Changing an antibody against ribosomal protein mS41, round by round

The antibody in this study covers a patch of helices and adjoining loops on small ribosomal subunit protein mS41 from Mortierellaceae, a surface that mixes small side chains with polar and charged ones. All structures and binding effects described here come from computation, and none has been measured.

Target sequence: MNTTTVRCLARIPTGARSLHGGVSMKPVPAPRGSIQDPATFLTKIGRNSVQLADKFKSWDHLFTATTAEMKTEMALSIKQRRWILNWREKYRQGVDLYDIPLKPPKKKTK

Starting antibody variable domains: VH: QVQLQQPGTELVKPGASVKLSCKASGYTFTDYYMHWVKQRPGQGLEWIGHINPKSGGTNYNEKFKRMATLTVDKSSSTAYMQLSSLTSEDSAVYYCARVLQGSNTALAYWGQGTSVTVSS VL: EIQMTQTTSSLSASLGDRVTISCRASQDLLVFLNWYQQKPDGTVKLLIYYASLLQSGVPSRFSGSGSGTDYSLTISNLEQEDIATYFCQQSFDEPLTFGGGTKLEIK

The predicted pose of the binder on its target:
């Protein structure tokens, strides 16, 4: 059934670590440059995500909040959760948050 | 619920020091940066600096760095600002302000301010 | 350090009016611009944060807009309690800096 697994050479486990009630076990990256709090992070990823800044207690919470917590306790929509989860993983991998428009252009025709 | 209590007035002689207090209640004191802001009579607002109560880490406006010292007492949930070598130009209202959740720099809750008068 | 300019230092308007207060920054703030109300008794409240987000408990007749270097606070349907001085503040870079304030009076 699930192939995911096993890669004995992988000493890097994933998955099943949700044993902590859904707390993420991935590392919390150090803040980089001007991005020092959830509000700045959420501004840089666009889609008016900065309106969600007050739902995150801290920088650490931005990276440790689980999908379940975002859905139920924080009442984020599925689109909001997917966007934040995607960008926080990119940020962990070293992707810098540049050139992201704060608002999409209204006229797109085109 | 969030409250920042400051004494109303302080009278100080030129050249002396004063230690202003800001007692916080209604939230977990160590979770939020505390800022201090100066306002001279009839003037605008000037940022003095902030402190992270969890670590004690501070950052100051260079203009105030030589005269202001920010500290906290975690056990009493109280932030302090010591001002030294006061002159008449330091007569002002001094506010403490707590940040908004998710921010280090948006000042969501303010104390009533302490009016410091440096008498000549 | 970032300079914040509110060119109108004093403004008079009638009850029920719509008032716009402007703020200009010496550099791009993205949206890291906050608005505060200081009542005559010295009480300060956050109204708007990050250019356009309304603080909890602030009446919906207050709104903020802008990006980059140019920002505005709009008060619709002016009420007597809106007599105050309004300050913008950039939260983009330290030292944090405030505009000089706009004192609003009701005719």
């Amino acid at each position: 059934m699930n192939t995911t697994t096993v890669r004995c050479l992988a000493r890097i486990p994933t998955g099943a670590r949700s044993l902590h009630g859904g707390v993420s076990m991935k590392p919390v990256p150090a803040p980089r440059g001007s991005i020092q709090d959830p509000a700045t992070f959420l501004t840089k990823i666009g889609r008016n995500s900065v309106q969600l800044a007050d739902k995150f207690k801290s920088w650490d919470h931005l990276f440790t909040a689980t999908t379940a917590e975002m859905k139920t306790e924080m009442a984020l929509s599925i689109k909001q959760r997917r966007w934040i989860l995607n960008w926080r993983e990119k940020y962990r991998q070293g992707v810098d948050l540049y050139d992201i428009p704060l608002k999409p252009p209204k006229k797109k025709t085109k | 619920q969030v409250q920042l209590q400051q004494p109303g007035t302080e009278l100080v002689k030129p050249g002396a020091s004063v230690k202003l207090s800001c007692k916080a209640s209604g939230y977990t004191f160590t979770d939020y940066y505390m800022h201090w802001v100066k306002q001279r009579p009839g003037q605008g607002l000037e940022w003095i600096g902030h402190i992270n109560p969890k670590s004690g880490g501070t950052n100051y406006n260079e203009k105030f760095k030589r005269m202001a010292t920010l500290t906290v007492d975690k056990s009493s949930s109280t932030a302090y600002m010591q001002l030294s070598s006061l002159t008449s130009e330091d007569s002002a209202v001094y506010y403490c302000a707590r940040v908004l959740q998710g921010s280090n720099t948006a000042l969501a809750y303010w104390g009533q301010g302490t009016s410091v008068t440096v008498s000549s | 350090e970032i300079q914040m300019t509110q060119t109108t230092s004093s403004l008079s308007a009638s009850l029920g009016d719509r008032v716009t207060i402007s703020c200009r920054a010496s550099q791009d703030l993205l949206v890291f611009l906050n608005w505060y109300q200081q009542k005559p008794d010295g009480t300060v409240k956050l109204l708007i944060y990050y250019a356009s987000l309304l603080q909890s408990g602030v009446p919906s007749r207050f709104s903020g807009s802008g990006s980059g270097t140019d920002y505005s606070l709009t008060i619709s349907n002016l009420e007597q309690e809106d007599i105050a001085t309004y300050f913008c503040q950039q939260s983009f870079d330290e030292p944090l800096t405030f505009g000089g304030g706009t004192k609003l009076e009701i005719k």

Antibody residues carry H: for the heavy chain or L: for the light chain, and target residues have no prefix. Numbering runs sequentially along each chain rather than following an antibody scheme.

At the start, the third heavy-chain loop hydrogen-bonds to Asp37, Ala39 and Asp54, while the light chain rests against Ala39, Thr40, Thr43, Lys44, Val50 and Gln51. Each round alters the best design so far, called the incumbent, and is compared with it.

Round 1 changes L:leucine 30 to glutamine, and predicted affinity rises. The leucine, in the first light-chain loop, lies against Lys44, whereas the glutamine hydrogen-bonds to it. An amide plausibly suits a lysine neighbour, although the antibody also shifts on the target, so the bond may not be the whole explanation. This variant becomes the incumbent.

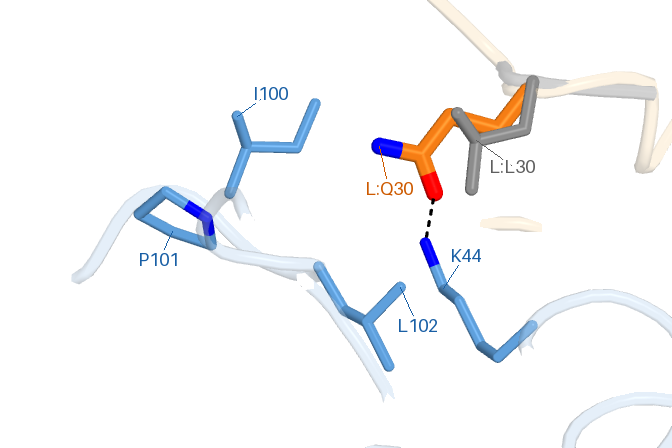
L:leucine 30 (gray) to glutamine (orange) is shown with target residues Lys44, Ile100, Pro101 and Leu102 (blue), the old antibody laid onto the new pose. Throughout, dashed lines are the polar contacts of just the one model drawn; the text counts only contacts that most of the models share.

Round 2 changes H:serine 103 to phenylalanine, and the predicted effect is strongly negative. The serine, in the third heavy-chain loop, only grazes Asp37 and Ala39. With phenylalanine, the antibody cannot be placed reliably on the target, perhaps because the loop has no room for a large ring here. Serine stays.

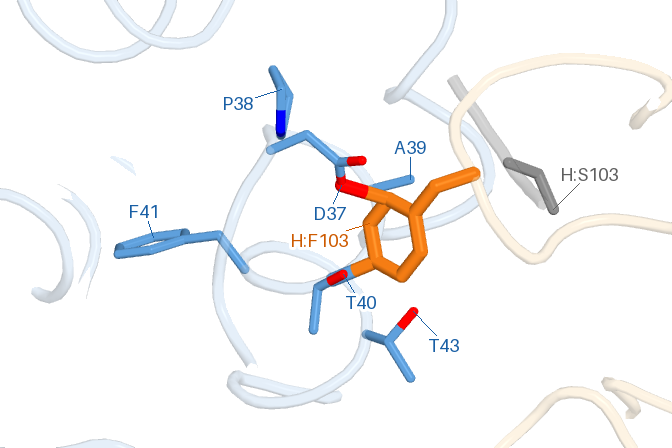
H:serine 103 to phenylalanine is shown near Asp37, Ala39 and neighbouring target residues.

In round 3, L:phenylalanine 92 to leucine leaves predicted affinity about the same. The ring, in the third light-chain loop, touches Lys103, while leucine makes no lasting contact with the target. That contact therefore seems to contribute little, and the incumbent stands.

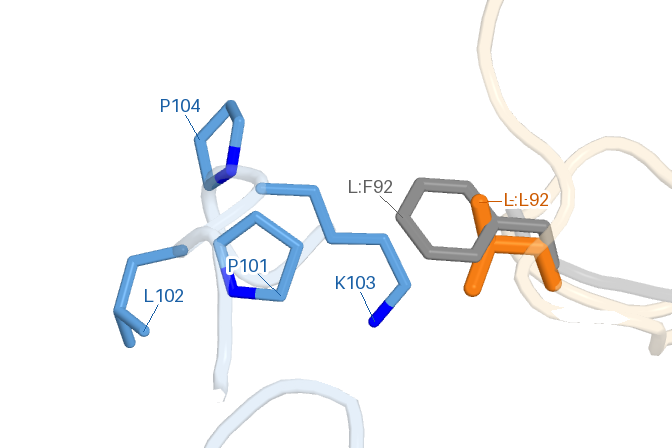
L:phenylalanine 92 to leucine is shown beside the target stretch from Pro101 to Pro104.

Round 4 combines L:glutamine 30 to leucine with L:phenylalanine 32 to histidine, and the pair outperforms the incumbent in silico. The restored L:Leu30 gives up the bond to Lys44 and leans on Thr43. Where L:Phe32 lies against Thr40 and Thr43, L:His32 lies against Ala39 and Thr43 and hydrogen-bonds to the latter. Elsewhere, L:Tyr49 gains a hydrogen bond to Asp54.

Both changes are carried forward. The design now differs from the start only by the histidine, so its predicted advantage over the start belongs to that residue, probably because a polar ring can both cover a threonine and bond to it. Glutamine alongside the histidine is untested.

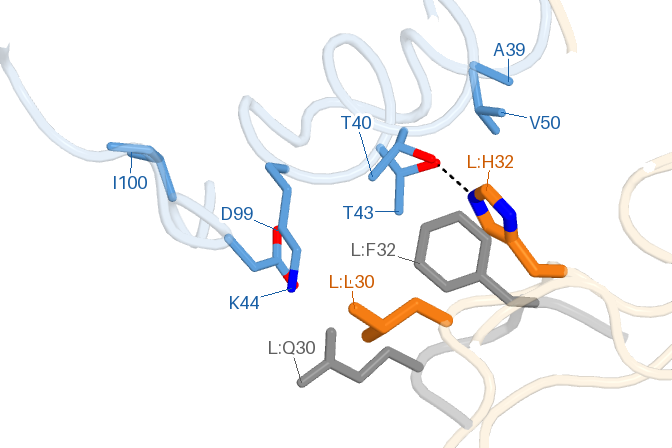
L:glutamine 30 to leucine and L:phenylalanine 32 to histidine appear with Ala39, Thr40, Thr43 and Lys44.

Round 5 changes H:glycine 102 to proline, and predicted affinity falls sharply. The glycine backbone hydrogen-bonds to the backbone of Ala39, while the proline variant yields no trustworthy complex. Proline lacks an amide hydrogen and restricts backbone angles, and either property could spoil such a close approach. Glycine is kept.

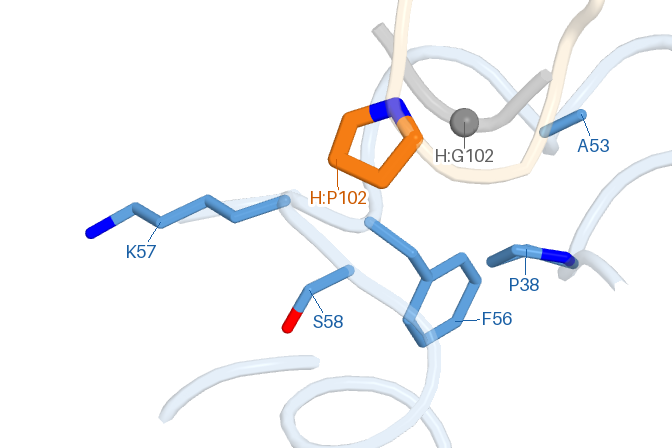
H:glycine 102 to proline is laid onto the earlier design's pose, with Pro38, Ala53, Phe56 and Lys57.

Round 6 pairs H:serine 103 to arginine with L:leucine 53 to valine, and the modelled interaction gets much weaker. In the incumbent, the serine brushes Asp37 and Ala39, and L:Leu53 in the second light-chain loop rests on Gln51. The variant has no dependable binding geometry. Bulk at H:103 is a reasonable suspect after round 2, but the two changes cannot be separated, and neither is kept.

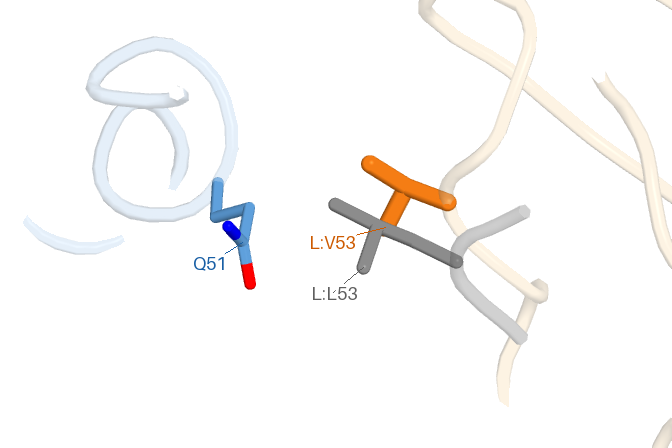
L:leucine 53 to valine is shown next to Gln51.

In round 7, H:leucine 100 to asparagine underperforms in silico. Neither residue makes steady contact with the target from this spot in the third heavy-chain loop, yet L:His32 loses its hydrogen bond to Thr43. The leucine may help hold the binding loops in place through hydrophobic packing within the antibody. It stays.

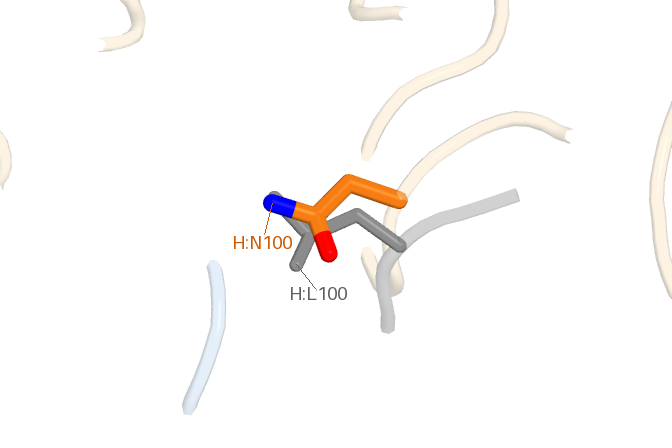
H:leucine 100 to asparagine is shown with no target residue close enough to draw.

Round 8 changes L:tyrosine 49 to lysine, and predicted affinity rises substantially. From this framework position beside the second light-chain loop, tyrosine touches Asp54 and hydrogen-bonds to it. Lysine forms a salt bridge instead. A positive charge on a flexible side chain is probably a better partner for the carboxylate than a neutral hydroxyl is. The lysine variant takes over as the incumbent.

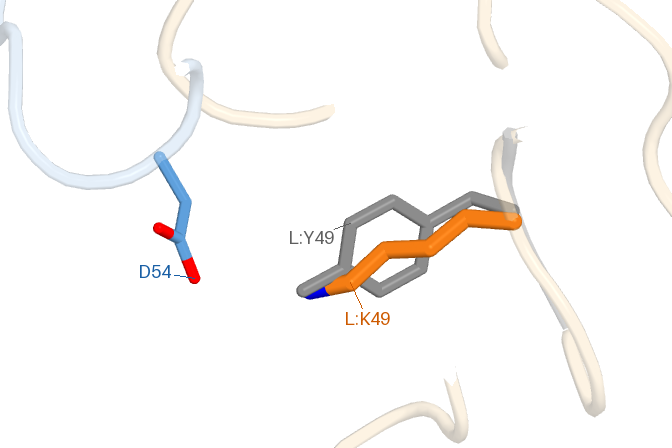
L:tyrosine 49 to lysine is shown with Asp54.

Round 9 changes L:leucine 30 to methionine, with an essentially neutral predicted effect. Both side chains sit against Thr43. They are hydrophobic and similar in size, and they seem to do the same job, so the incumbent keeps its leucine.

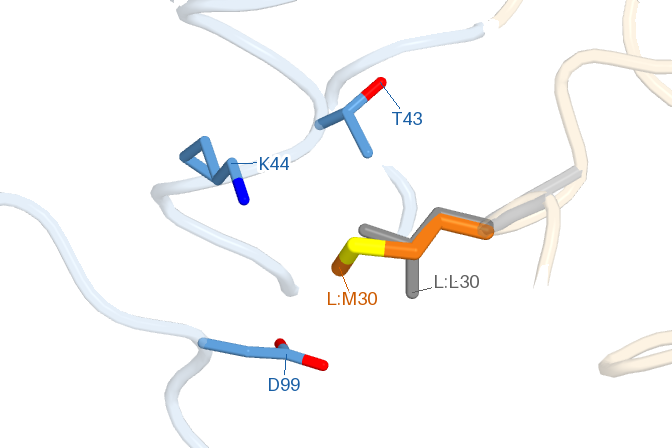
L:leucine 30 to methionine appears with Thr43, Lys44 and Asp99.

Round 10 tries H:glycine 102 to proline with L:Lys49 now present, and the modelled interaction again gets far weaker. The incumbent has the backbone bond to Ala39, whereas the variant finds no convincing placement. The added salt bridge apparently cannot compensate for proline here, and glycine remains.

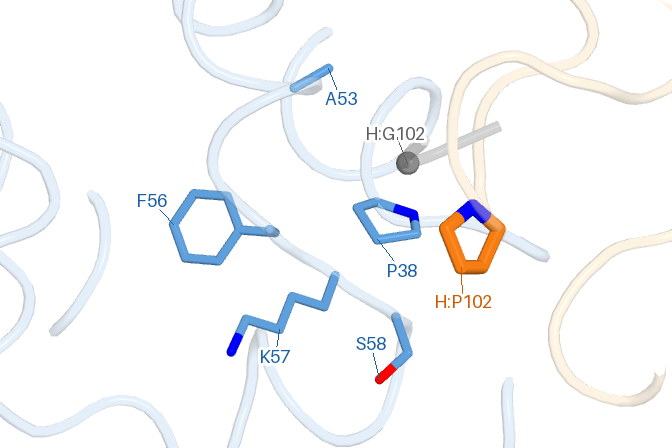
H:glycine 102 to proline is overlaid on the earlier design's pose, near Pro38, Ala53, Phe56 and Lys57.

In round 11, L:leucine 30 to isoleucine makes predicted affinity fall. Isoleucine still meets Thr43, and L:His32 even adds a contact with Thr40, so the contacts do not explain the loss. One possibility is that branching next to the backbone, which leucine, methionine and glutamine all lack, fits this loop poorly. The change is dropped.

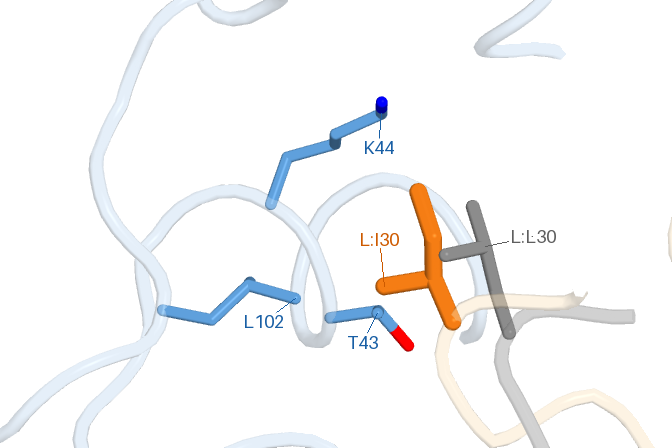
L:leucine 30 to isoleucine appears with Thr43, Lys44 and Leu102.

Round 12 changes L:valine 31 to proline, and the predicted effect is negative. Valine only skims Val50, and proline is similarly marginal against Asn48 and Val50. The cost may instead come from constraining the backbone between L:Leu30 and L:His32, which both contact Thr43. Valine is retained.

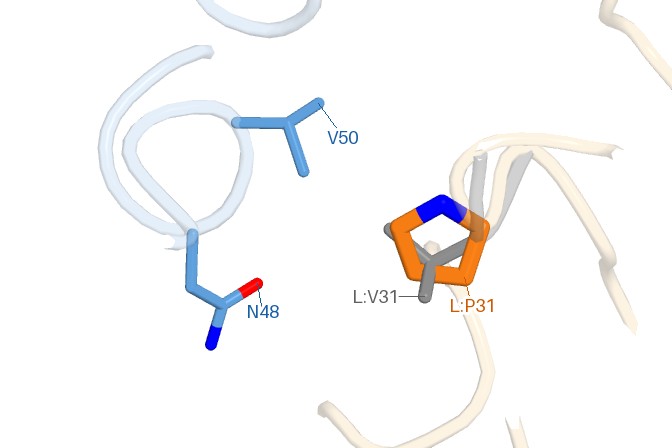
L:valine 31 to proline is shown with Asn48 and Val50, the old antibody laid onto the new pose.

Round 13 applies H:leucine 100 to asparagine to the current incumbent, and the variant underperforms in silico by a wide margin. Unlike leucine, which has no stable target contact, asparagine this time hydrogen-bonds to Asp54. However, the antibody shifts and L:His32 loses contact with Ala39. As in round 7, the change seems to disturb the interface elsewhere, which a new bond need not repay. Leucine stays.

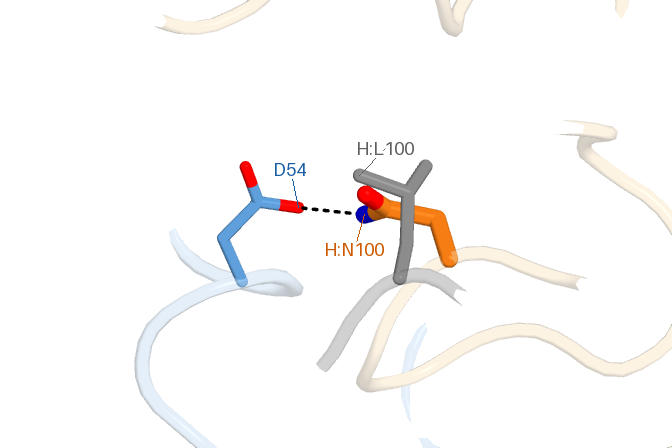
H:leucine 100 to asparagine is shown with Asp54.

Round 14 changes H:tyrosine 33 to aspartate, and predicted affinity falls steeply. Neither residue consistently touches the target from this position in the first heavy-chain loop, so direct contacts offer no explanation. The ring may support neighbouring loops, or a negative charge may be unwelcome here. The incumbent is unchanged.

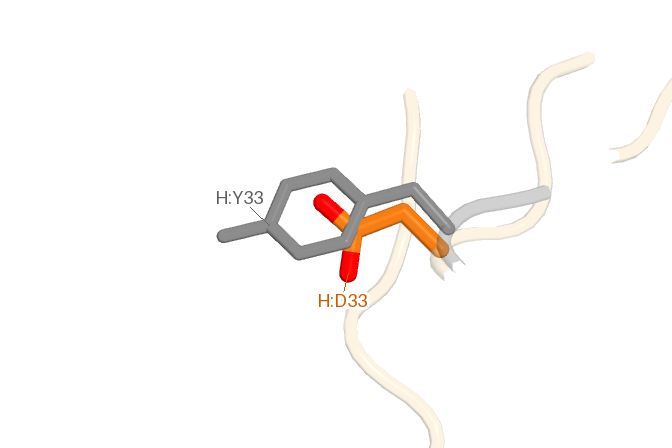
H:tyrosine 33 to aspartate is shown with no target residue near enough to include.

Round 15 changes H:glutamine 101 to arginine, and the modelled interaction is about as strong as before. Both residues hydrogen-bond from the third heavy-chain loop to the Asp54 backbone and lie against Lys57. Arginine trades packing against Phe56 for packing against Asp54, and L:His32 picks up Thr40. The preserved bond may be why the exchange matters little. Glutamine is kept.

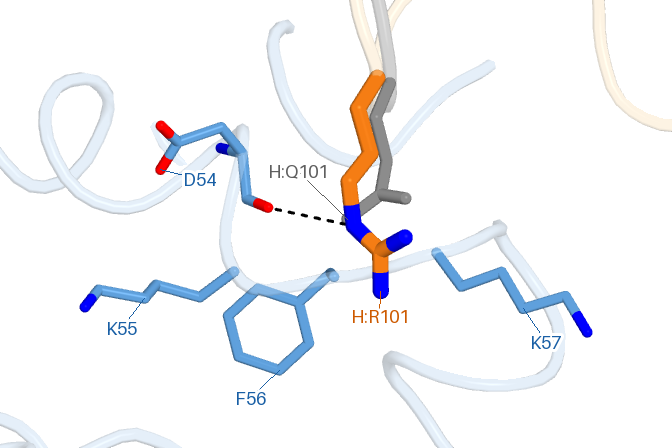
H:glutamine 101 to arginine appears with Asp54, Lys55, Phe56 and Lys57.

The best design overall is the incumbent from round 8, whose predicted affinity is far above that of the start. It carries two net changes, L:phenylalanine 32 to histidine and L:tyrosine 49 to lysine, and its interface is modelled with confidence.

Final sequences: VH: QVQLQQPGTELVKPGASVKLSCKASGYTFTDYYMHWVKQRPGQGLEWIGHINPKSGGTNYNEKFKRMATLTVDKSSSTAYMQLSSLTSEDSAVYYCARVLQGSNTALAYWGQGTSVTVSS VL: EIQMTQTTSSLSASLGDRVTISCRASQDLLVHLNWYQQKPDGTVKLLIKYASLLQSGVPSRFSGSGSGTDYSLTISNLEQEDIATYFCQQSFDEPLTFGGGTKLEIK

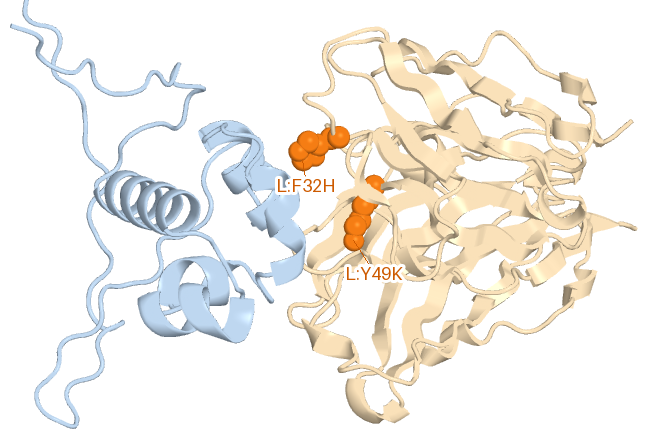
The whole final complex shows the target in pale blue and the antibody in pale orange, with L:His32 and L:Lys49 as orange spheres.

Against this target, the predictions favor a positive side chain at L:49 to pair with Asp54, and a polar ring at L:32 that covers Ala39 and hydrogen-bonds to Thr43. Around them, L:Leu30 meets Thr43, L:Tyr50 covers Ala39 and Val50, and L:Leu53 rests on Gln51. Methionine serves about as well as leucine at L:30, and glutamine is preferred to leucine when L:32 is phenylalanine.

The heavy chain contributes hydrogen bonds involving backbone atoms. A long polar residue at H:101, glutamine or arginine, reaches Asp54, H:Gly102 pairs with Ala39, and H:Asn104 bonds to Gln36 and Asp37.

The predictions disfavor proline at H:102 or L:31, isoleucine at L:30 and, most likely, bulky residues at H:103. They also favor keeping H:Leu100 and H:Tyr33 over the smaller, more polar replacements tried, even though neither makes steady contact with the target.